# Swapping side chains on a minibinder for a Chloroflexota enzyme

The target is an aminotransferase class III-fold pyridoxal phosphate-dependent enzyme from Chloroflexota.

Target sequence: MIVDKNIPALATETGAYFQGKLTALAEKHSFIEEVRGMGLLIAIQMNEEIAGATVTAALPEGLLINAVRPNMVRFMPPLNVTREEIDEAVAILDKVFTNINN

Starting minibinder: NPLPFDEELTIQQMKKAVDIYLKKDDDSYEVILYQLYQILFNAEDKVPKKDRAKILERLKKIITEYVEKKVKDPEKREKILKAVYEAIEELKNQ

This is the structural model for those sequences.
Amino acid sequence: MIVDKNIPALATETGAYFQGKLTALAEKHSFIEEVRGMGLLIAIQMNEEIAGATVTAALPEGLLINAVRPNMVRFMPPLNVTREEIDEAVAILDKVFTNINN
Amino acid sequence: NPLPFDEELTIQQMKKAVDIYLKKDDDSYEVILYQLYQILFNAEDKVPKKDRAKILERLKKIITEYVEKKVKDPEKREKILKAVYEAIEELKNQ
Repeated sequence: MIVDKNIPALATETGAYFQGKLTALAEKHSFIEEVRGMGLLIAIQMNEEIAGATVTAALPEGLLINAVRPNMVRFMPPLNVTREEIDEAVAILDKVFTNINN
Repeated sequence: NPLPFDEELTIQQMKKAVDIYLKKDDDSYEVILYQLYQILFNAEDKVPKKDRAKILERLKKIITEYVEKKVKDPEKREKILKAVYEAIEELKNQ
């Protein structure tokens, strides 16, 4: 019932923006194998077991993500997430991924 | 192998969701309800079915205490608490 709300239309446009930004991020960080999602239900599949480290580093920065598997993270954005907030989230991820890769 | 349930992480995520909701201008009930539901659903999925109700009740008490201490506006406080209770009741009935 809670997930039956008419969210898909808003989530689809914002979700596409988010996926586009993450796909661009994947071009920079080769351990990102796949960005997949439907609306705001977005996950990153990786070829390294760094999901836990990513969640740990991202939480103090204010990013809500879930480590679904050792090599997969899933995002939990608010319904009213803005493109500006998505840009900020992607910047946080870029920083976290850069530090792990160093 | 799947990651185990992390209660402290879940508590911090619920607190962060409340904090984000308080900072944004959009105070719609659906925003806070949906975000709390997502956090709880993802956490509960890592818990054996027989333990889910007990864990959800513990999380409910912890986040209720946080909201009562953190949120000064009585109307906003009541709205957030209603969302906490509704999200947890929805999960208990699955």

Every structure and binding effect described here is computed, not measured in an experiment.

## 1. What does D45E/K46Y/I62E do?

Binder Lys46 hydrogen-bonds to target Asn66 and the Ala67 backbone. Binder Asp45 and Ile62 have no steady target partners.

Prediction: The modelled interaction is essentially unchanged, so the start remains the running best. Tyr46 packs against target Val68 and bonds to its backbone, while Glu45 forms a salt bridge with target Arg74, perhaps offsetting the lost bonds.

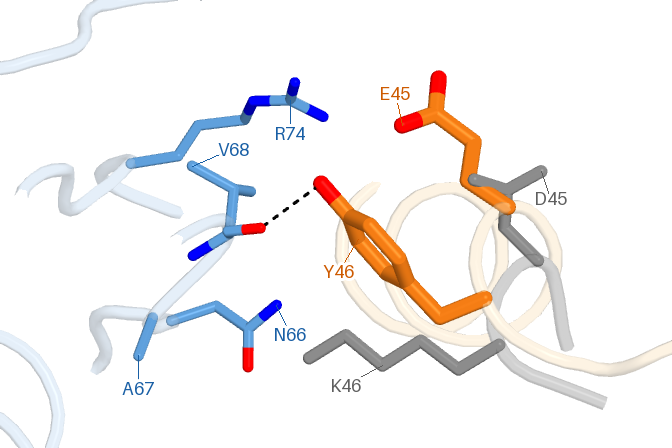
K46Y/D45E near target Asn66, Val68 and Arg74, with old side chains gray, new ones orange and target residues blue. Throughout, dashed lines are the polar contacts of just the one model drawn; the description keeps to bonds found in a majority of the models.

## 2. How does I32L/Y37I fare?

On binder helix 2, Tyr37 rests against target Ile2 and Val3, while Ile32 makes no lasting contact.

Prediction: This candidate is a poorer predicted binder. Its placement is uncertain, so contacts cannot explain why.

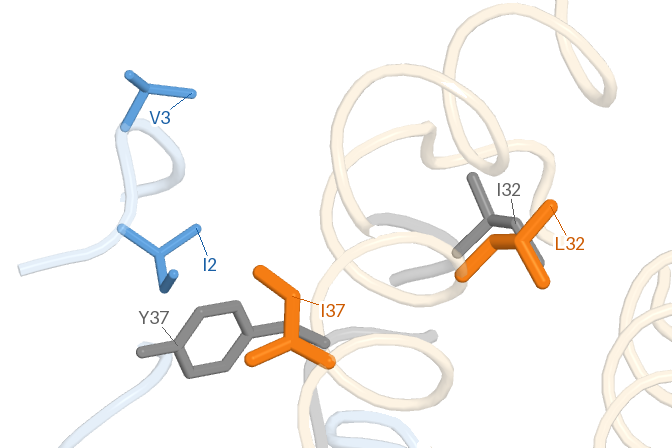
Y37I/I32L beside target Ile2 and Val3.

## 3. What follows from L9E/I20N?

On binder helix 1, Leu9 touches target Val55 and Ile20 grazes target Leu64.

Prediction: The modelled interaction gets weaker, with no dependable arrangement. A charged glutamate may sit poorly beside nonpolar target Val55.

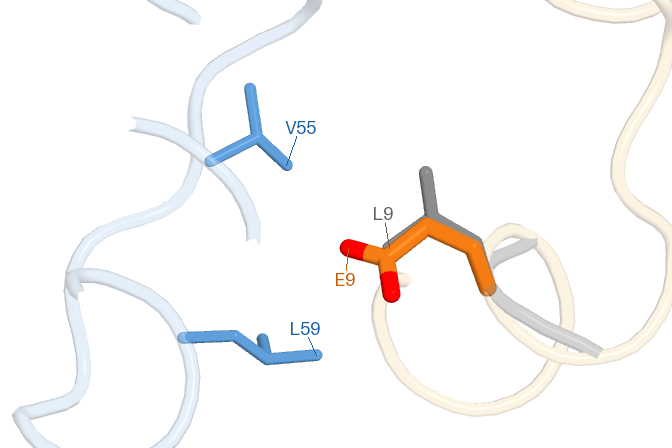
L9E, overlaid on the earlier pose, near target Val55 and Leu59.

## 4. What about K16I/D26L/Q35Y?

Binder Lys16 meets target Gly62 and Leu64, and binder Asp26 meets target Asn80. Binder Gln35 hydrogen-bonds to the target's Met76 backbone and touches its Pro78.

Prediction: Binding is far less likely, by the model, and the candidate cannot be placed reliably. Bulky tyrosine may be unable to reproduce glutamine's backbone bond.

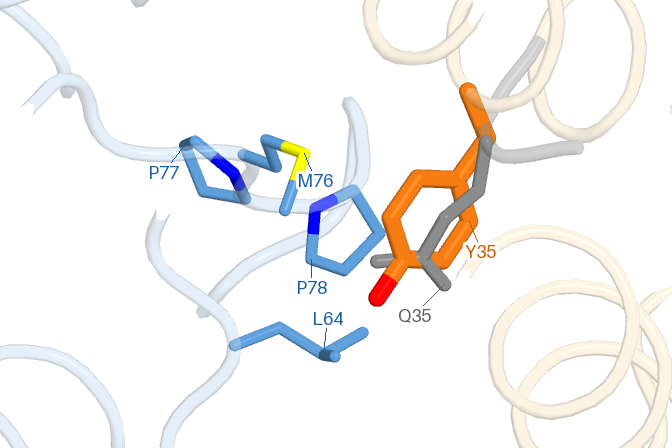
Q35Y with target Leu64, Met76, Pro77 and Pro78.

## 5. Where does K16W/K24Q lead?

Binder Lys16 lies against target Gly62 and Leu64. The binder's loop residue Lys24 bonds to the target's Asn80 backbone and pairs with its Glu85.

Prediction: The candidate is predicted to bind more weakly. Its position is unresolved, but neutral glutamine cannot keep the salt bridge, which may contribute.

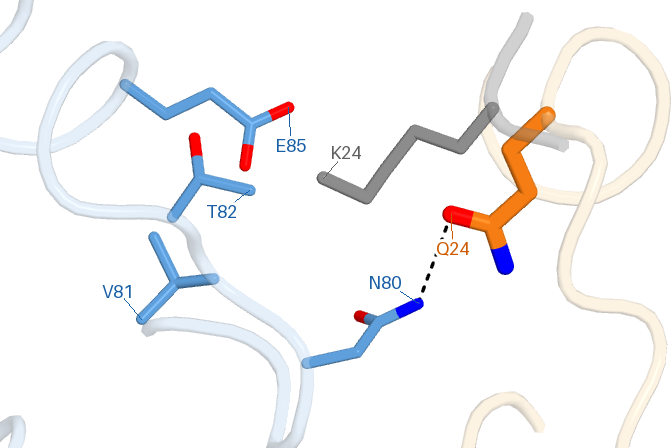
K24Q near target Asn80 and Glu85.

## 6. What happens with K24Y/K46I?

Both binder lysines make polar contacts: Lys24 with target Asn80 and Glu85, Lys46 with target Asn66 and Ala67.

Prediction: The modelled interaction gets much weaker, and no clear binding mode emerges. Removing two polar anchors together is a plausible cause.

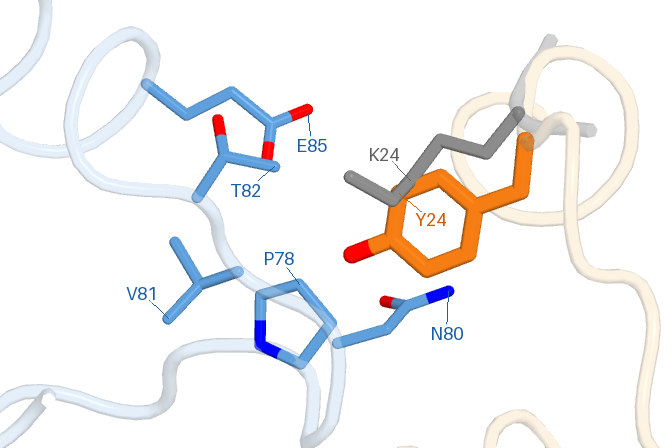
K24Y, overlaid on the earlier pose, near target Asn80 and Glu85.

## 7. How does I20Q/Y37F/Q38M compare?

Binder Ile20 skims target Leu64, and binder Gln38 skims target Leu41, Met76 and Pro77. Binder Tyr37 contacts target Ile2 and Val3.

Prediction: This better predicted binder becomes the running best. Gln20 hydrogen-bonds to the target's Gly62 backbone, Met38 packs against target Met76, and Phe37 has no steady partner. Binder Lys24 adds a bond to target Asn80. Turning glancing contacts into firmer ones may explain the gain, though no swap is isolated.

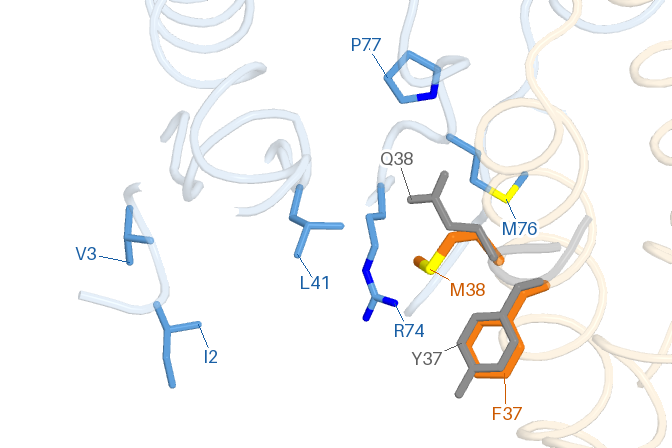
Q38M/Y37F with target Ile2, Val3, Leu41 and Met76.

## 8. What does L3I/K24R change?

Binder Leu3 sits against target Ala67, Arg69 and Pro70, while binder Lys24 engages target Asn80 and Glu85.

Prediction: The candidate is predicted to bind more tightly, and both swaps carry forward. Ile3 keeps the same partners. Arg24 retains the polar bonds and also reaches target Pro78, although binder Asp26 stops packing against target Asn80. Either isoleucine's shape or arginine's reach could help.

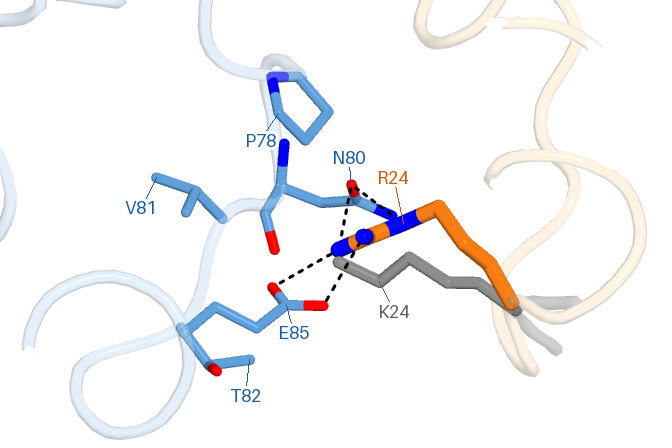
K24R beside target Pro78, Asn80 and Glu85.

## 9. What comes of I3F/Q13R?

Binder Ile3 touches target Ala67, Arg69 and Pro70. Binder Gln13 contacts target Leu59 and Leu64 and bonds to the target's Ile65 backbone.

Prediction: Much weaker binding is expected. The geometry is uncertain, but larger side chains may crowd these sites.

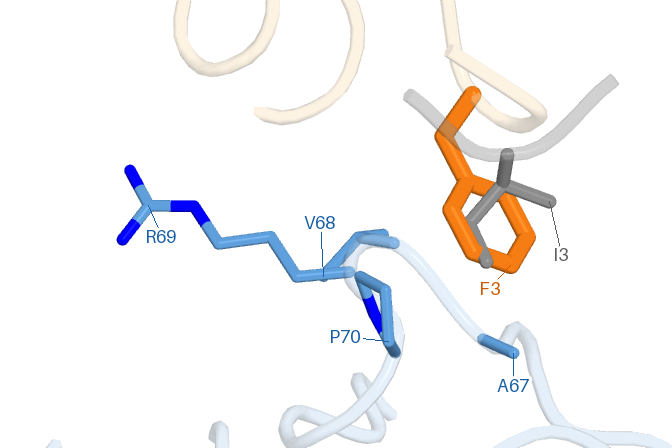
I3F near target Ala67, Arg69 and Pro70.

## 10. How does K16Y/Y34N turn out?

Binder Lys16 lies along target Gly62 and Leu64, and binder Tyr34 leans on target Leu79.

Prediction: This is a far poorer predicted binder. Tyr16 gains contact with target Leu59 and a bond to the Gly62 backbone, but binder Gln20 loses its own bond there. Asn34 still touches target Leu79, while binder Arg24 and Asp26 shed contacts. Those losses, or the missing ring at 34, may outweigh the gains.

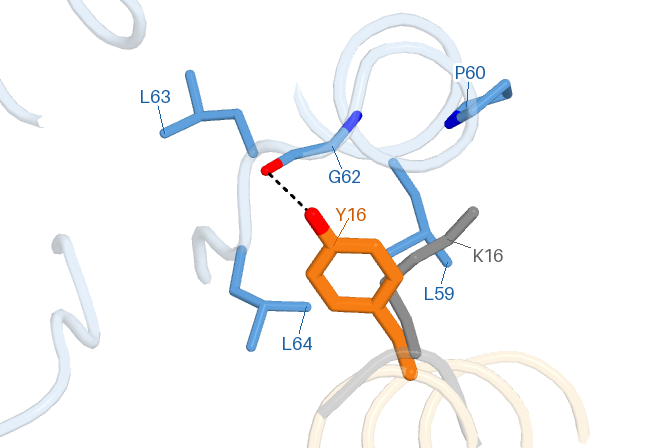
K16Y with target Leu59, Gly62 and Leu64.

## 11. What is the effect of L9I/V31A?

Binder Leu9 contacts target Val55, and binder Val31 contacts target Asn80.

Prediction: The modelled interaction gets much stronger, making this the running best. Ile9 now rests on target Leu59, and Ala31 stays against target Asn80. Binder Asp26 packs there again, while binder Lys16 leaves target Gly62. Isoleucine's branching may suit the nonpolar face of the target helix, though the swaps arrive together.

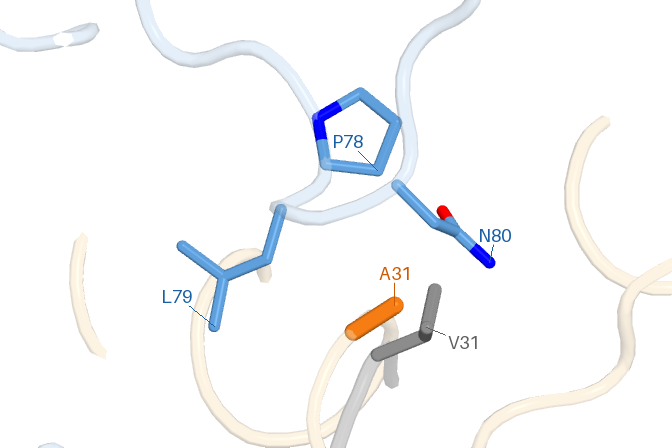
V31A beside target Pro78, Leu79 and Asn80.

## 12. What does Y34F/K46L bring?

Binder Tyr34 touches target Leu79, and binder Lys46 bonds to target Asn66 and the Ala67 backbone.

Prediction: The candidate is predicted to bind far more weakly. Phe34 packs against target Ile7 and Leu79, and binder Met38 reaches target Leu41, but Leu46 finds no steady partner. The extra packing probably cannot repay lysine's lost hydrogen bonds, though tyrosine's hydroxyl may matter too.

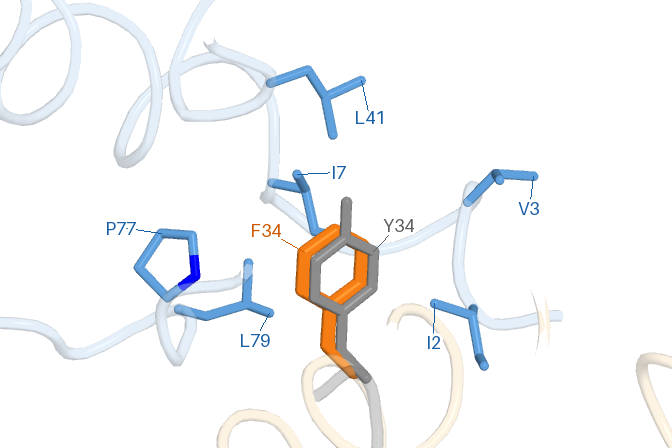
Y34F near target Ile7, Leu41 and Leu79.

## 13. How about I3L/Q35A?

Binder Ile3 meets target Ala67, Arg69 and Pro70. Binder Gln35 engages the target's Met76 backbone and Pro78.

Prediction: By the model, binding becomes much less likely, with no trustworthy placement. Earlier designs accommodate Leu3, so suspicion falls on alanine, whose side chain cannot hydrogen-bond.

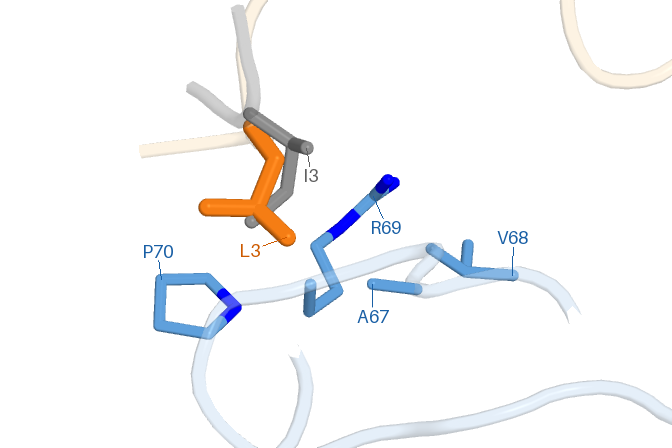
I3L with target Ala67, Arg69 and Pro70.

## 14. What results from I9F/E30T?

Binder Ile9 packs against target Leu59, while binder Glu30 only brushes target Leu79.

Prediction: A much poorer predicted binder results, and its orientation is unclear. Phenylalanine may be too bulky here, though losing glutamate could also contribute.

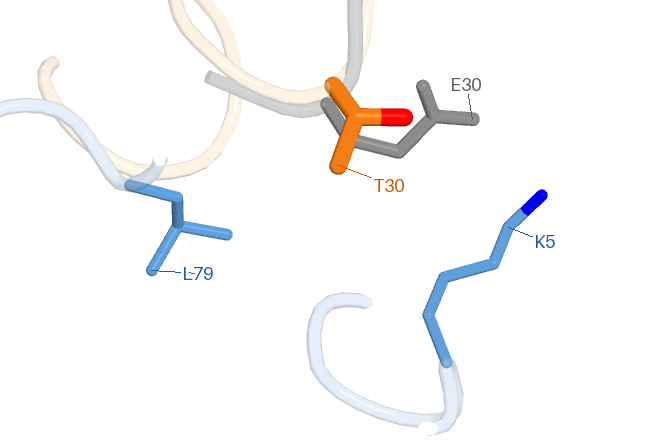
E30T, overlaid on the earlier pose, near target Lys5 and Leu79.

## 15. How does I3W/Q20T/D26Y play out?

Binder Ile3 contacts target Ala67, Arg69 and Pro70. Binder Gln20 and Asp26 hydrogen-bond to target Gly62 and Asn80, respectively.

Prediction: The modelled interaction weakens sharply, leaving no reliable complex. The large rings may not fit, and threonine may be too short to reach target Gly62.

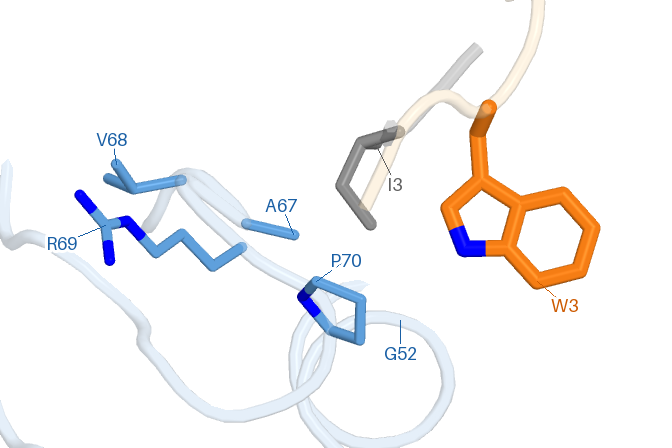
I3W near target Ala67, Arg69 and Pro70.

## 16. What happens under R24K/A31V?

Both swaps restore starting residues. Binder Arg24 engages target Pro78, Asn80 and Glu85, and binder Ala31 touches that same Asn80.

Prediction: Modelled binding holds about level, and the running best stays. Lys24 keeps the hydrogen bonds and salt bridge, and Val31 still meets target Asn80. This suggests that the earlier gains owe more to L3I and L9I than to their companions.

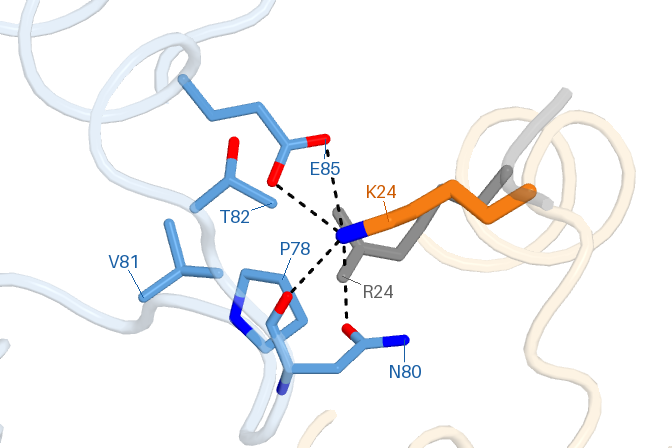
R24K beside target Pro78, Asn80 and Glu85.

## 17. Where does Y34A/Q35K land?

Binder Tyr34 and Gln35 together cover Met76, Pro78 and Leu79 in a target loop.

Prediction: This candidate is far less likely to bind, by the model. Its contacts are uncertain, but it plausibly sacrifices both ring packing and glutamine's backbone bond.

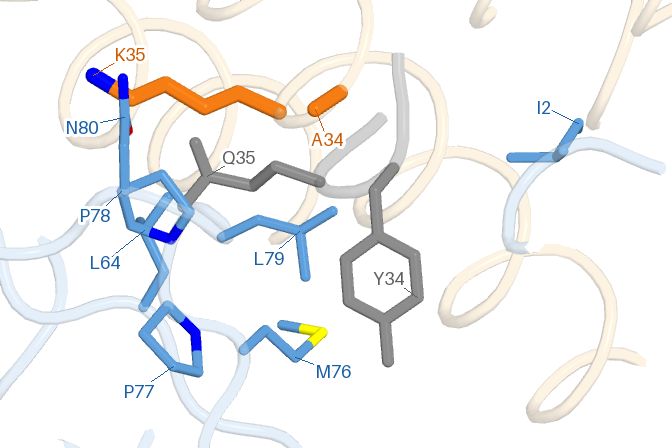
Y34A/Q35K, overlaid on the earlier pose, near target Met76, Pro78 and Leu79.

## 18. What does A31V/Y34Q/N42D do?

Binder Ala31, Tyr34 and Asn42 touch target Asn80, Leu79 and Asn66, respectively.

Prediction: Binding is predicted to be far weaker, with no settled arrangement. Val31 is tolerated elsewhere, so the lost ring or the new negative charge is a likelier cause.

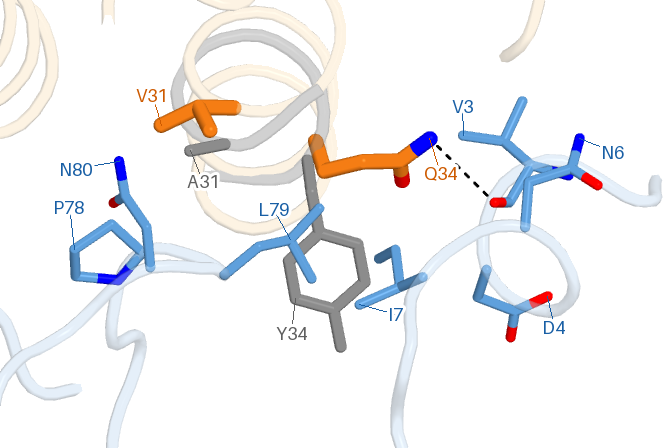
Y34Q/A31V with target Ile7, Leu79 and Asn80.

## What this target wants

The overall best is candidate 11, a far better predicted binder than the start, with a confidently modelled interface. It carries L3I/L9I/I20Q/K24R/V31A/Y37F/Q38M.

Final sequence: NPIPFDEEITIQQMKKAVDQYLKRDDDSYEAILYQLFMILFNAEDKVPKKDRAKILERLKKIITEYVEKKVKDPEKREKILKAVYEAIEELKNQ

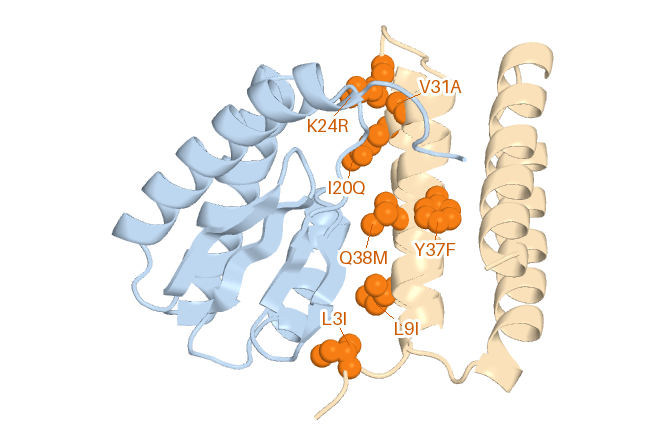
The final complex, with the target pale blue, the binder pale orange and side chains that differ from the start as orange spheres.

Because swaps always come in groups, preferences at single positions are inferences. For packing, the predictions favor isoleucine at binder position 3, against target Ala67, Arg69 and Pro70, and at position 9, against target Leu59. They also favor keeping binder Tyr34 beside target Leu79.

The target's exposed backbone appears to want polar partners: binder Gln13, Gln20, Gln35 and Lys46 bond to it at Ile65, Gly62, Met76 and Ala67, respectively. At binder position 24, either arginine or lysine serves target Asn80 and Glu85, and position 31 accepts alanine or valine.

On the binder, the predictions disfavor candidates with aromatic rings at 3, 9 or 16, a neutral residue at 24, replacements for Tyr34 or Gln35, or a purely nonpolar side chain at 46.